The target was a DUF5085 family protein.

Target sequence: MDYIVAQGVTNEDIFEARNIIRKRKYFHVSQMREELADFVMAVEKSGGHPAGPLVYSLNNVPQGGYMDIEFFLPLEEDDIEIEGMRFSSYFELTNVIMASVDHDYENLTKEAYARLLWTLEQNHQNQNTPFYHVLTTEGDGRVTVLLGHAY

Starting minibinder sequence: MTAKRFFAFRKGFFKHLFAGSKDEKKAEKFLKKLEKKLEELKKQGVSDEDQIQVAMEMIQKFFKALDQ

Computed backbone of the complex, before any changes:
Amino acid sequence: MDYIVAQGVTNEDIFEARNIIRKRKYFHVSQMREELADFVMAVEKSGGHPAGPLVYSLNNVPQGGYMDIEFFLPLEEDDIEIEGMRFSSYFELTNVIMASVDHDYENLTKEAYARLLWTLEQNHQNQNTPFYHVLTTEGDGRVTVLLGHAY
Amino acid sequence: MTAKRFFAFRKGFFKHLFAGSKDEKKAEKFLKKLEKKLEELKKQGVSDEDQIQVAMEMIQKFFKALDQ
């Protein structure tokens, strides 16, 4: 039986990046804009140069709007240290499924989650990772939601 | 990283951050101002690294002004 995907869901063998600066933080959803901006600004002020898309993972099911978020940014630098952040030389997700959102982000991101979870269910799979959100580098504002999966 | 790629990253970032917010129009106006500034610096022969430094300062001021 072939792999079954919801409308707009695609799959890939791997998502990978190198030289990733990371920061994990717990905050209310109303602070998301400020926290994202602060992360990127802190990296750049420390001399980091983005080399790939900004990513964030949602690591909980929010209660009262509080989110456990990890920010990721691939850099050109392979030796940077930034206070309050962790550096990883390599990151990968294997067996990923994904769905893209380019407008109405609040509503359509929730729909993307539902389509990814439905896809797992149809293929008798379990969610192996949090939802990752990959912000395009193309300037169009597109966000790709990724989920790693396994049987 | 080139100043052109830096701007594309920030444009996508801003579109995501400000979509549907009260500040969406301000963010769009700022992005046009930033793009124009970077074009001027390129014509003056300013290096990509120095263009990016100017852009980062402008972005910092923009976010600071939004907190008022």

Nothing was measured in the laboratory: all structures and effects on binding were computed predictions.

The takeaway for R10W was that predicted binding improved greatly. In helix 1 of the binder, Arg10 had formed a salt bridge with the target's Glu44. Trp10 instead lay against target Val40 and Met41, and the binder's Met56, Ile59 and Phe63, all in helix 3, also gained contact with Met41. Covering this nonpolar patch on a target helix was probably worth more than the ion pair, since exposed charges are already well satisfied by water. This mutant became the working design.

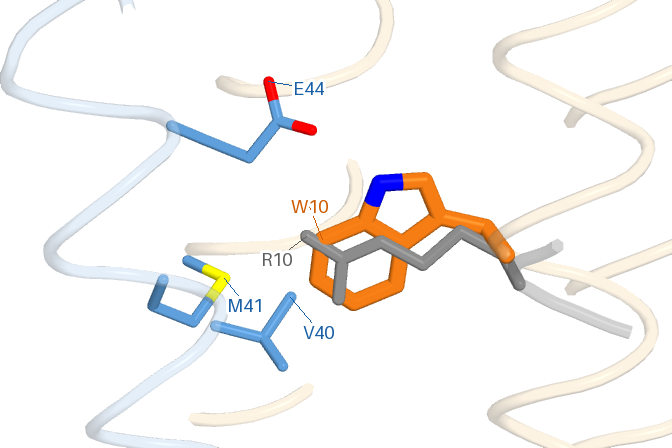
R10W beside target Val40, Met41 and Glu44, with the old side chain in gray, the new one in orange and the target's residues in blue. In every panel, a dashed line is a polar contact in that particular model; the discussion ignores those that don't recur across predictions.

Following Q60E, the binder was predicted to hold the target more tightly. Gln60, in binder helix 3, had rested against target Met41 and Lys45. Glutamate, of nearly the same shape, kept those contacts and added a salt bridge to Lys45, the likeliest source of the gain. Elsewhere, binder Trp10 gained a hydrogen bond to target Glu44, binder Phe9 traded target Leu54 for Thr137, and binder His16 lost its hydrogen bond to target Tyr56. The working design was now R10W+Q60E.

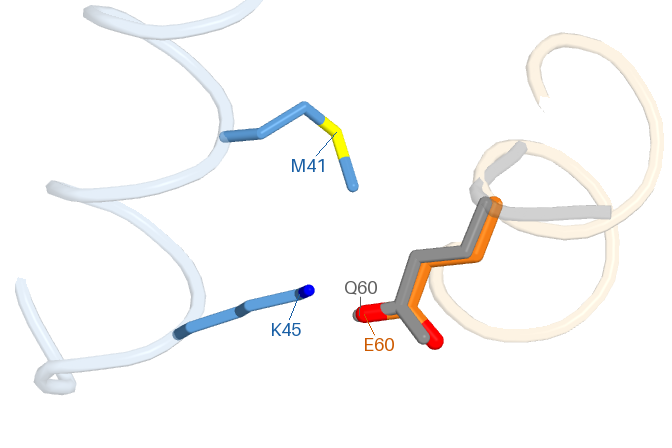
Q60E with target Met41 and Lys45.

The thing to know about L17I was that it left the modelled strength of the interaction about where it stood. Leu17, in binder helix 1, had touched target Arg33 and Leu36, whereas Ile17 reached only Arg33. The hydrogen bond from binder Trp10 to target Glu44 also disappeared, and binder Phe9 moved back from target Thr137 to Leu54. These changes were apparently minor or offset each other, and the working design kept leucine.

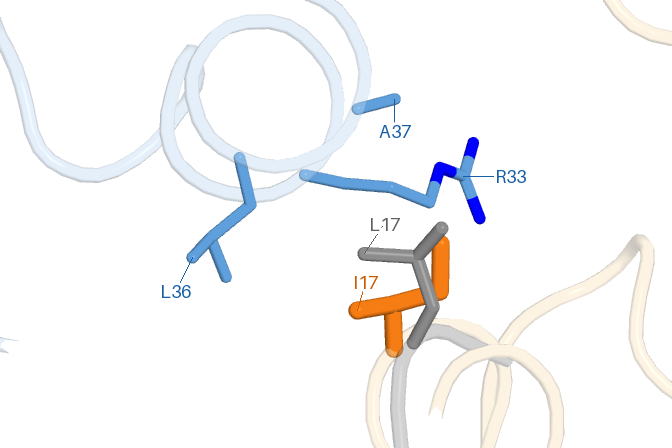
L17I with target Arg33, Leu36 and Ala37.

With I59L present, the binder's predicted hold on the target tightened greatly. Both isoleucine and leucine at this helix 3 position leaned on target Met41, so the local contacts did not explain the size of the gain. Farther away, binder His16 left target Val143 for Gly141 and a hydrogen bond to the backbone of Thr136, while binder Met56 reached target Lys45. Moving the side chain's branch outward may have let the binder's helices settle better. The working design became R10W+Q60E+I59L.

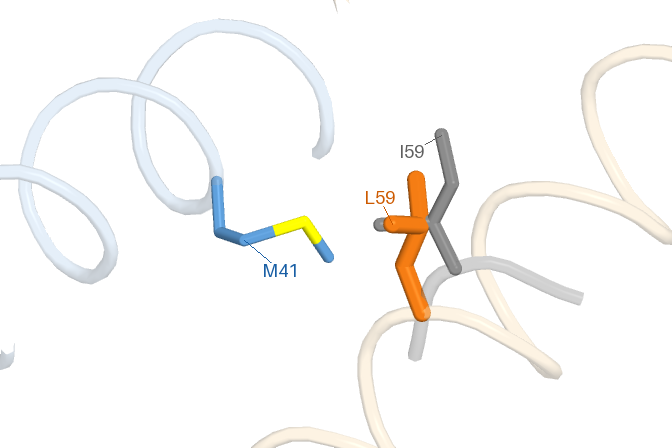
I59L next to target Met41.

The interaction made by the A19K mutant kept roughly the computed strength of the working design. Ala19, in the binder loop after helix 1, had touched target Tyr105. Lysine retained that contact and added hydrogen bonds to the backbones of target Asp102 and Asp140, plus a salt bridge with Asp140. The cost of dehydrating and immobilizing a flexible, charged side chain may have cancelled the benefit. The replacement was not carried forward.

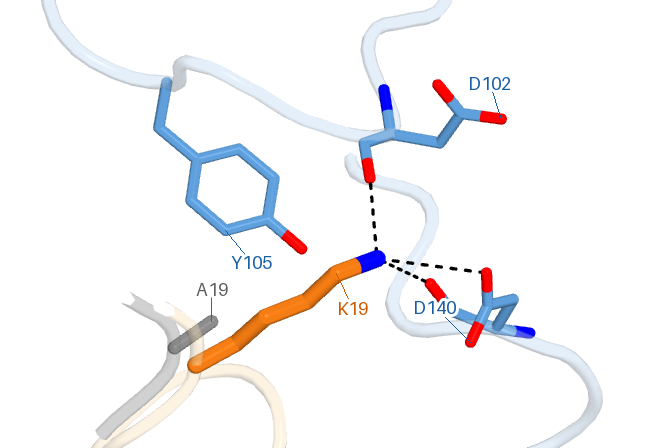
A19K among target Asp102, Tyr105 and Asp140.

For F9Y, the upshot was that predicted binding held steady. Phe9, in binder helix 1, had nestled among target Val40, Pro50, Leu73 and Thr137. Tyrosine kept Pro50 and Thr137 and formed a hydrogen bond to the backbone of target Gly52, but gave up Val40 and Leu73. Binder Met1 also lost touch with target Pro50. This looked like an even trade of nonpolar packing for a polar bond, and phenylalanine stayed.

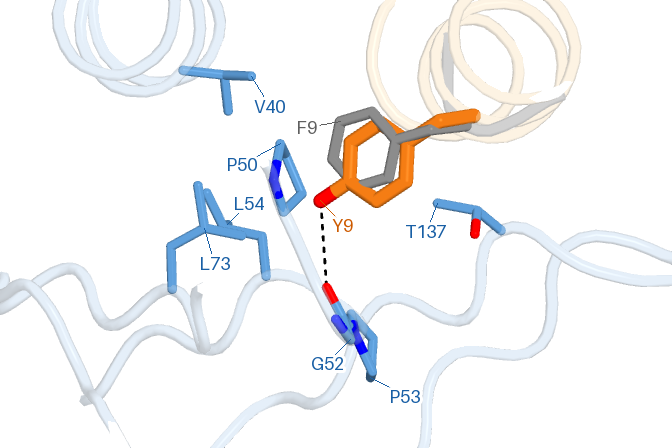
F9Y with target residues including Val40, Pro50, Gly52, Leu73 and Thr137.

After A19L, the binder was expected to bind about as tightly as the working design. Leucine at this loop position met target Tyr105, just as alanine had, and binder Lys15 picked up a contact with target Gly141. The larger nonpolar side chain found no new partner of its own, which may be why it brought no advantage. Alanine was retained.

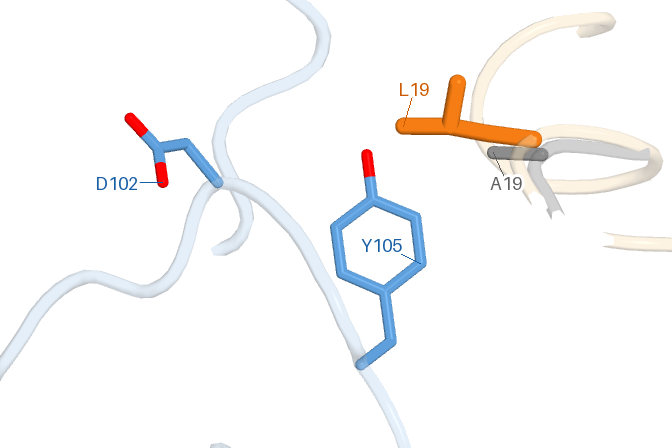
A19L near target Asp102 and Tyr105.

The point about F13L was that it made little difference to the predicted affinity. Phe13, in binder helix 1, had covered target Leu36, Val40 and Leu54. Leucine still reached Leu36 and Val40 but not Leu54, and binder Leu59 lost its contact with target Met41. An aromatic ring therefore seemed dispensable here when a suitably shaped nonpolar side chain took its place. The working design was unchanged.

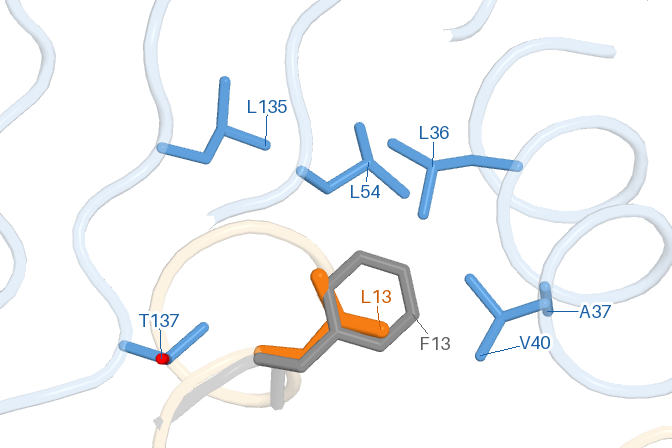
F13L with target residues including Leu36, Val40 and Leu54.

Once F9V was in place, the binder's modelled grip loosened severely. Where the ring of binder Phe9 had stretched from helix 1 to target Val40, Pro50, Leu73 and Thr137, the short valine only grazed Thr137. Binder Phe13 also shifted, gaining target Thr137 and losing Leu36. Since tyrosine had been tolerated, the likely requirement at position 9 was a side chain large enough to fill the space. The mutant was set aside.

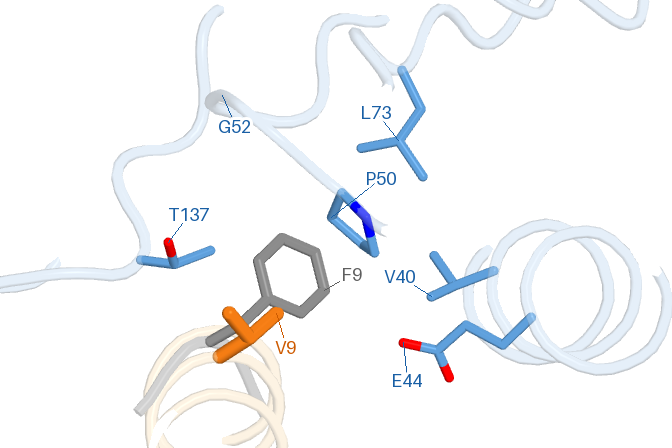
F9V with target residues including Val40, Pro50, Leu73 and Thr137.

The D23N mutant's interaction was computed to be about as strong as that of the working design. Asp23, in a binder loop, had lain against target Arg33 and formed a salt bridge with it, while neutral asparagine made no lasting target contact. Binder Ser21 lost its hydrogen bond to that arginine too, but binder Asp67 gained a salt bridge with it. Either the new pair compensated or the loop's polar bonds contributed little. Asp23 stayed.

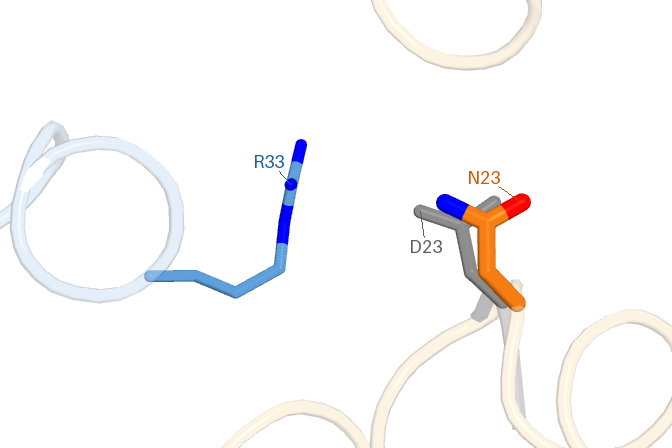
D23N beside target Arg33.

The takeaway for F13I was that predicted binding deteriorated. Of the target residues under the phenylalanine, Leu36, Val40 and Leu54, isoleucine kept only Val40. Binder His16 lost its hold on target Thr136 and Gly141, and binder Leu59 parted from target Met41. Leucine at position 13 had given up the Leu54 and Met41 contacts without penalty, so suspicion fell on the loss of target Leu36 and the disturbance of binder His16. Isoleucine branches close to the backbone, which probably suited this helical site less well. It was not adopted.

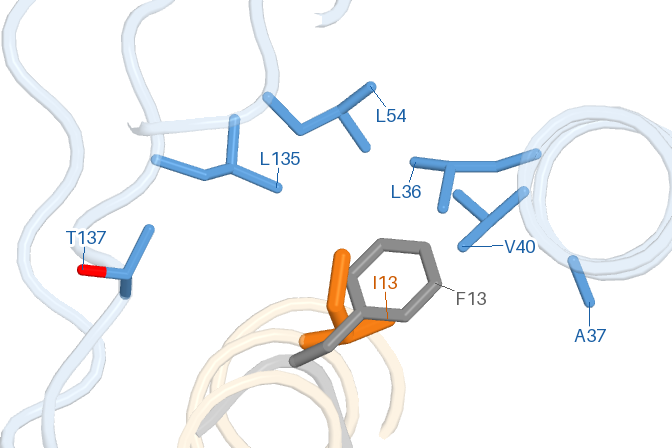
F13I with target residues including Leu36, Val40 and Leu54.

Following S21E, the binder was predicted to hold the target about as firmly as before. Ser21, in the binder loop, had made a hydrogen bond to target Arg33, whereas glutamate merely brushed that residue. Placing a negative charge near an arginine did not by itself produce a salt bridge, perhaps because the longer side chain was poorly oriented. The working design kept serine.

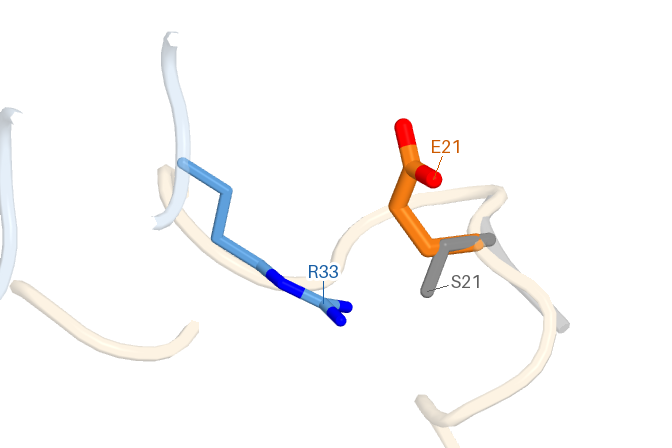
S21E beside target Arg33.

The thing to note about D23E was that it left computed binding essentially alone. Glutamate preserved the salt bridge from this binder loop position to target Arg33, though without the close packing of aspartate. Taken with the asparagine mutant, this suggested that neither the exact length nor the charge of binder residue 23 was decisive. The replacement was not kept.

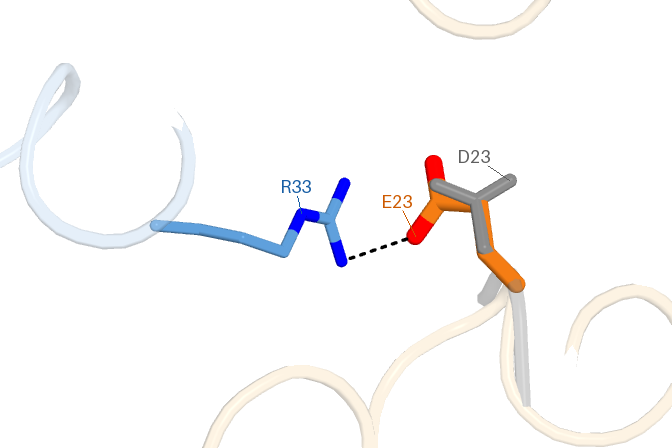
D23E beside target Arg33.

With F18K present, the binder's predicted hold loosened. Phe18, at the end of binder helix 1, had rested on target Arg33, but lysine found no stable partner on the target. Arg33 lost its bonds to binder Ser21 and Asp23 and met binder Leu66 and Asp67 instead. The same loop bonds had vanished harmlessly in D23N, so the likelier cause was the exchange of an aromatic face, which suits arginine's flat cationic group, for a repelling positive charge. Phe18 remained.

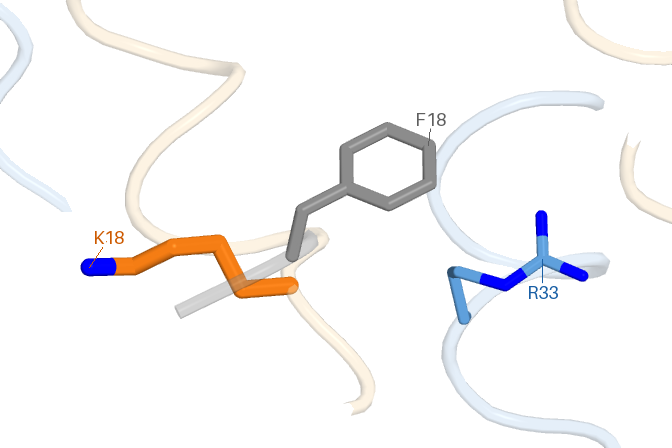
F18K beside target Arg33.

The interaction made by the L59F mutant lost a great deal of modelled strength against the working design. Phenylalanine in binder helix 3 still touched target Met41, as leucine had. Binder His16, however, left target Thr136 and Gly141 and returned to its earlier partners, Tyr56 and Val143. Isoleucine, leucine and phenylalanine all reached Met41, so that contact could not explain their differences. Side-chain shape at position 59 more plausibly influenced how the whole binder sat. Leucine was retained.

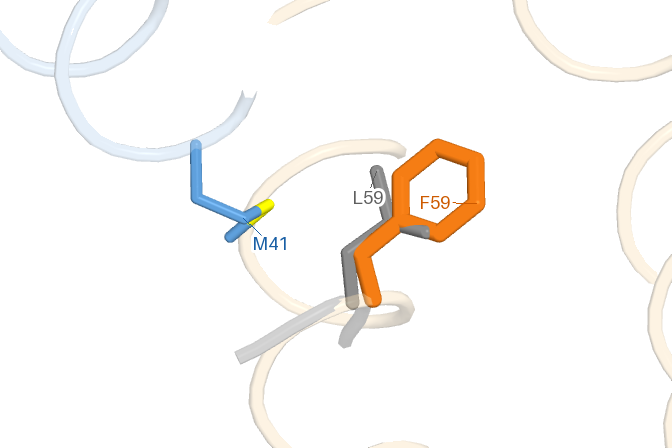
L59F next to target Met41.

For F63Y, the upshot was that predicted binding deteriorated sharply. Phe63, in binder helix 3, had sat against target Ala37. Tyrosine kept that contact, reached target Met41 and formed a hydrogen bond with target Asp38. Helix 1 of the binder gained some contacts through Phe13 and His16, but its Arg5, Phe6 and Phe9 lost theirs with target Glu76, Glu44 and Thr137, respectively. Accommodating the hydroxyl may have displaced the binder at a cost greater than the new bond repaid. The mutant was dropped.

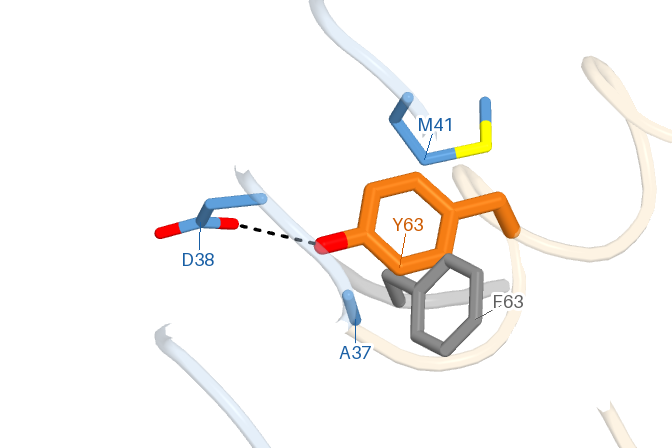
F63Y with target Ala37, Asp38 and Met41.

After A19M, the binder was expected to bind about as tightly as the working design. Methionine, like alanine, touched target Tyr105, and binder Lys15 again gained target Gly141. With lysine, leucine and methionine all performing like alanine, this loop position appeared to have room for longer side chains without rewarding them. Ala19 stayed in the binder.

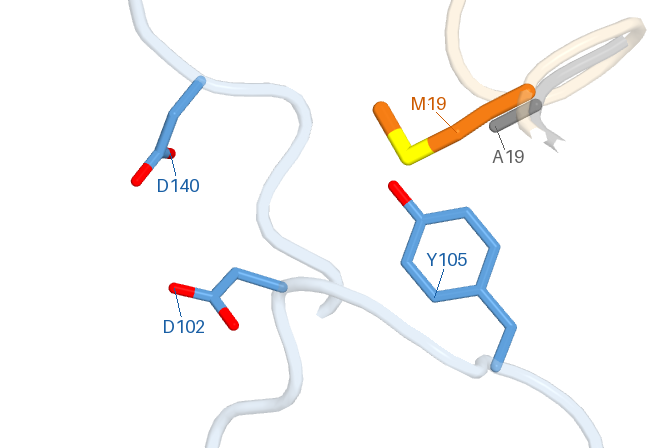
A19M among target Asp102, Tyr105 and Asp140.

The thing to know about D67K was that it left the predicted affinity much the same. Asp67, near the end of binder helix 3, had been close to the similarly charged target Glu34. Lysine removed that mismatch but made only glancing contact with Glu34. Water probably screened these charges near the binder's terminus, leaving little repulsion to relieve. The replacement was not adopted.

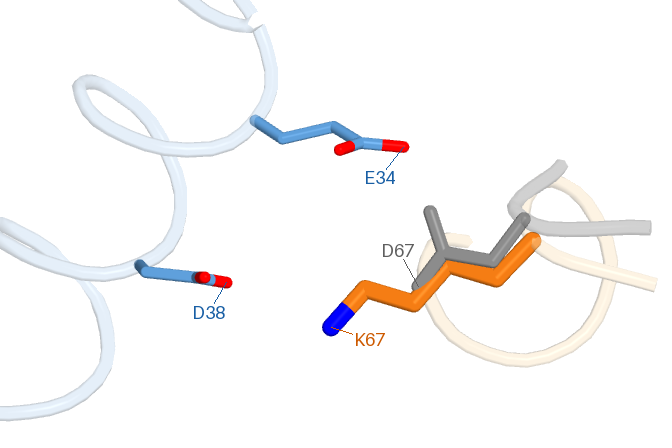
D67K near target Glu34 and Asp38.

The best design overall was R10W+Q60E+I59L, which was predicted to bind far better than the starting minibinder and had a confidently modelled interface.

Final sequence: MTAKRFFAFWKGFFKHLFAGSKDEKKAEKFLKKLEKKLEELKKQGVSDEDQIQVAMEMLEKFFKALDQ

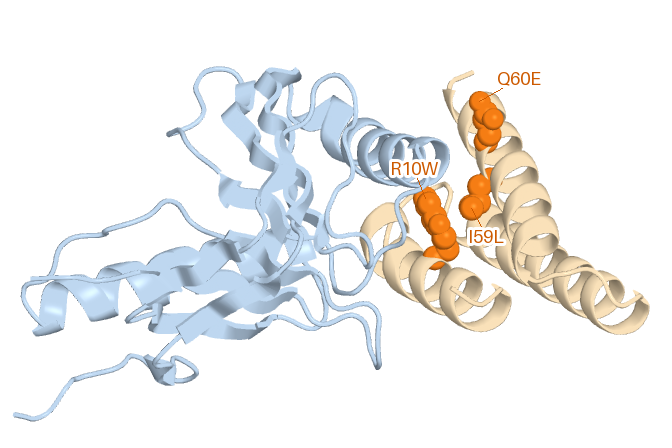
The whole final complex, with the target in pale blue, the binder in pale orange and the side chains that differ from the start as orange spheres.

Taken together, the predictions favored a binder that covered the target's nonpolar surface around Leu36, Ala37, Val40 and Met41 with closely fitting side chains. On binder helix 1, that meant tryptophan at position 10, a large ring such as phenylalanine or tyrosine at 9, phenylalanine or leucine at 13, and phenylalanine at 18 against target Arg33. On binder helix 3, it meant leucine at 59, phenylalanine at 63, and glutamate at 60 to pair with target Lys45. A hydrogen bond from binder His16 to the backbone of target Thr136 accompanied the best predicted binding, although that histidine was never itself replaced.

The predictions disfavored valine at binder position 9, isoleucine at 13, lysine at 18, isoleucine or phenylalanine at 59, and tyrosine at 63. They were largely indifferent to the replacements tried at 17, 19, 21, 23 and 67. Extra hydrogen bonds and salt bridges were no guarantee of tighter modelled binding, which appeared to depend most on the size and shape of the side chains that the binder's helices pressed against the target.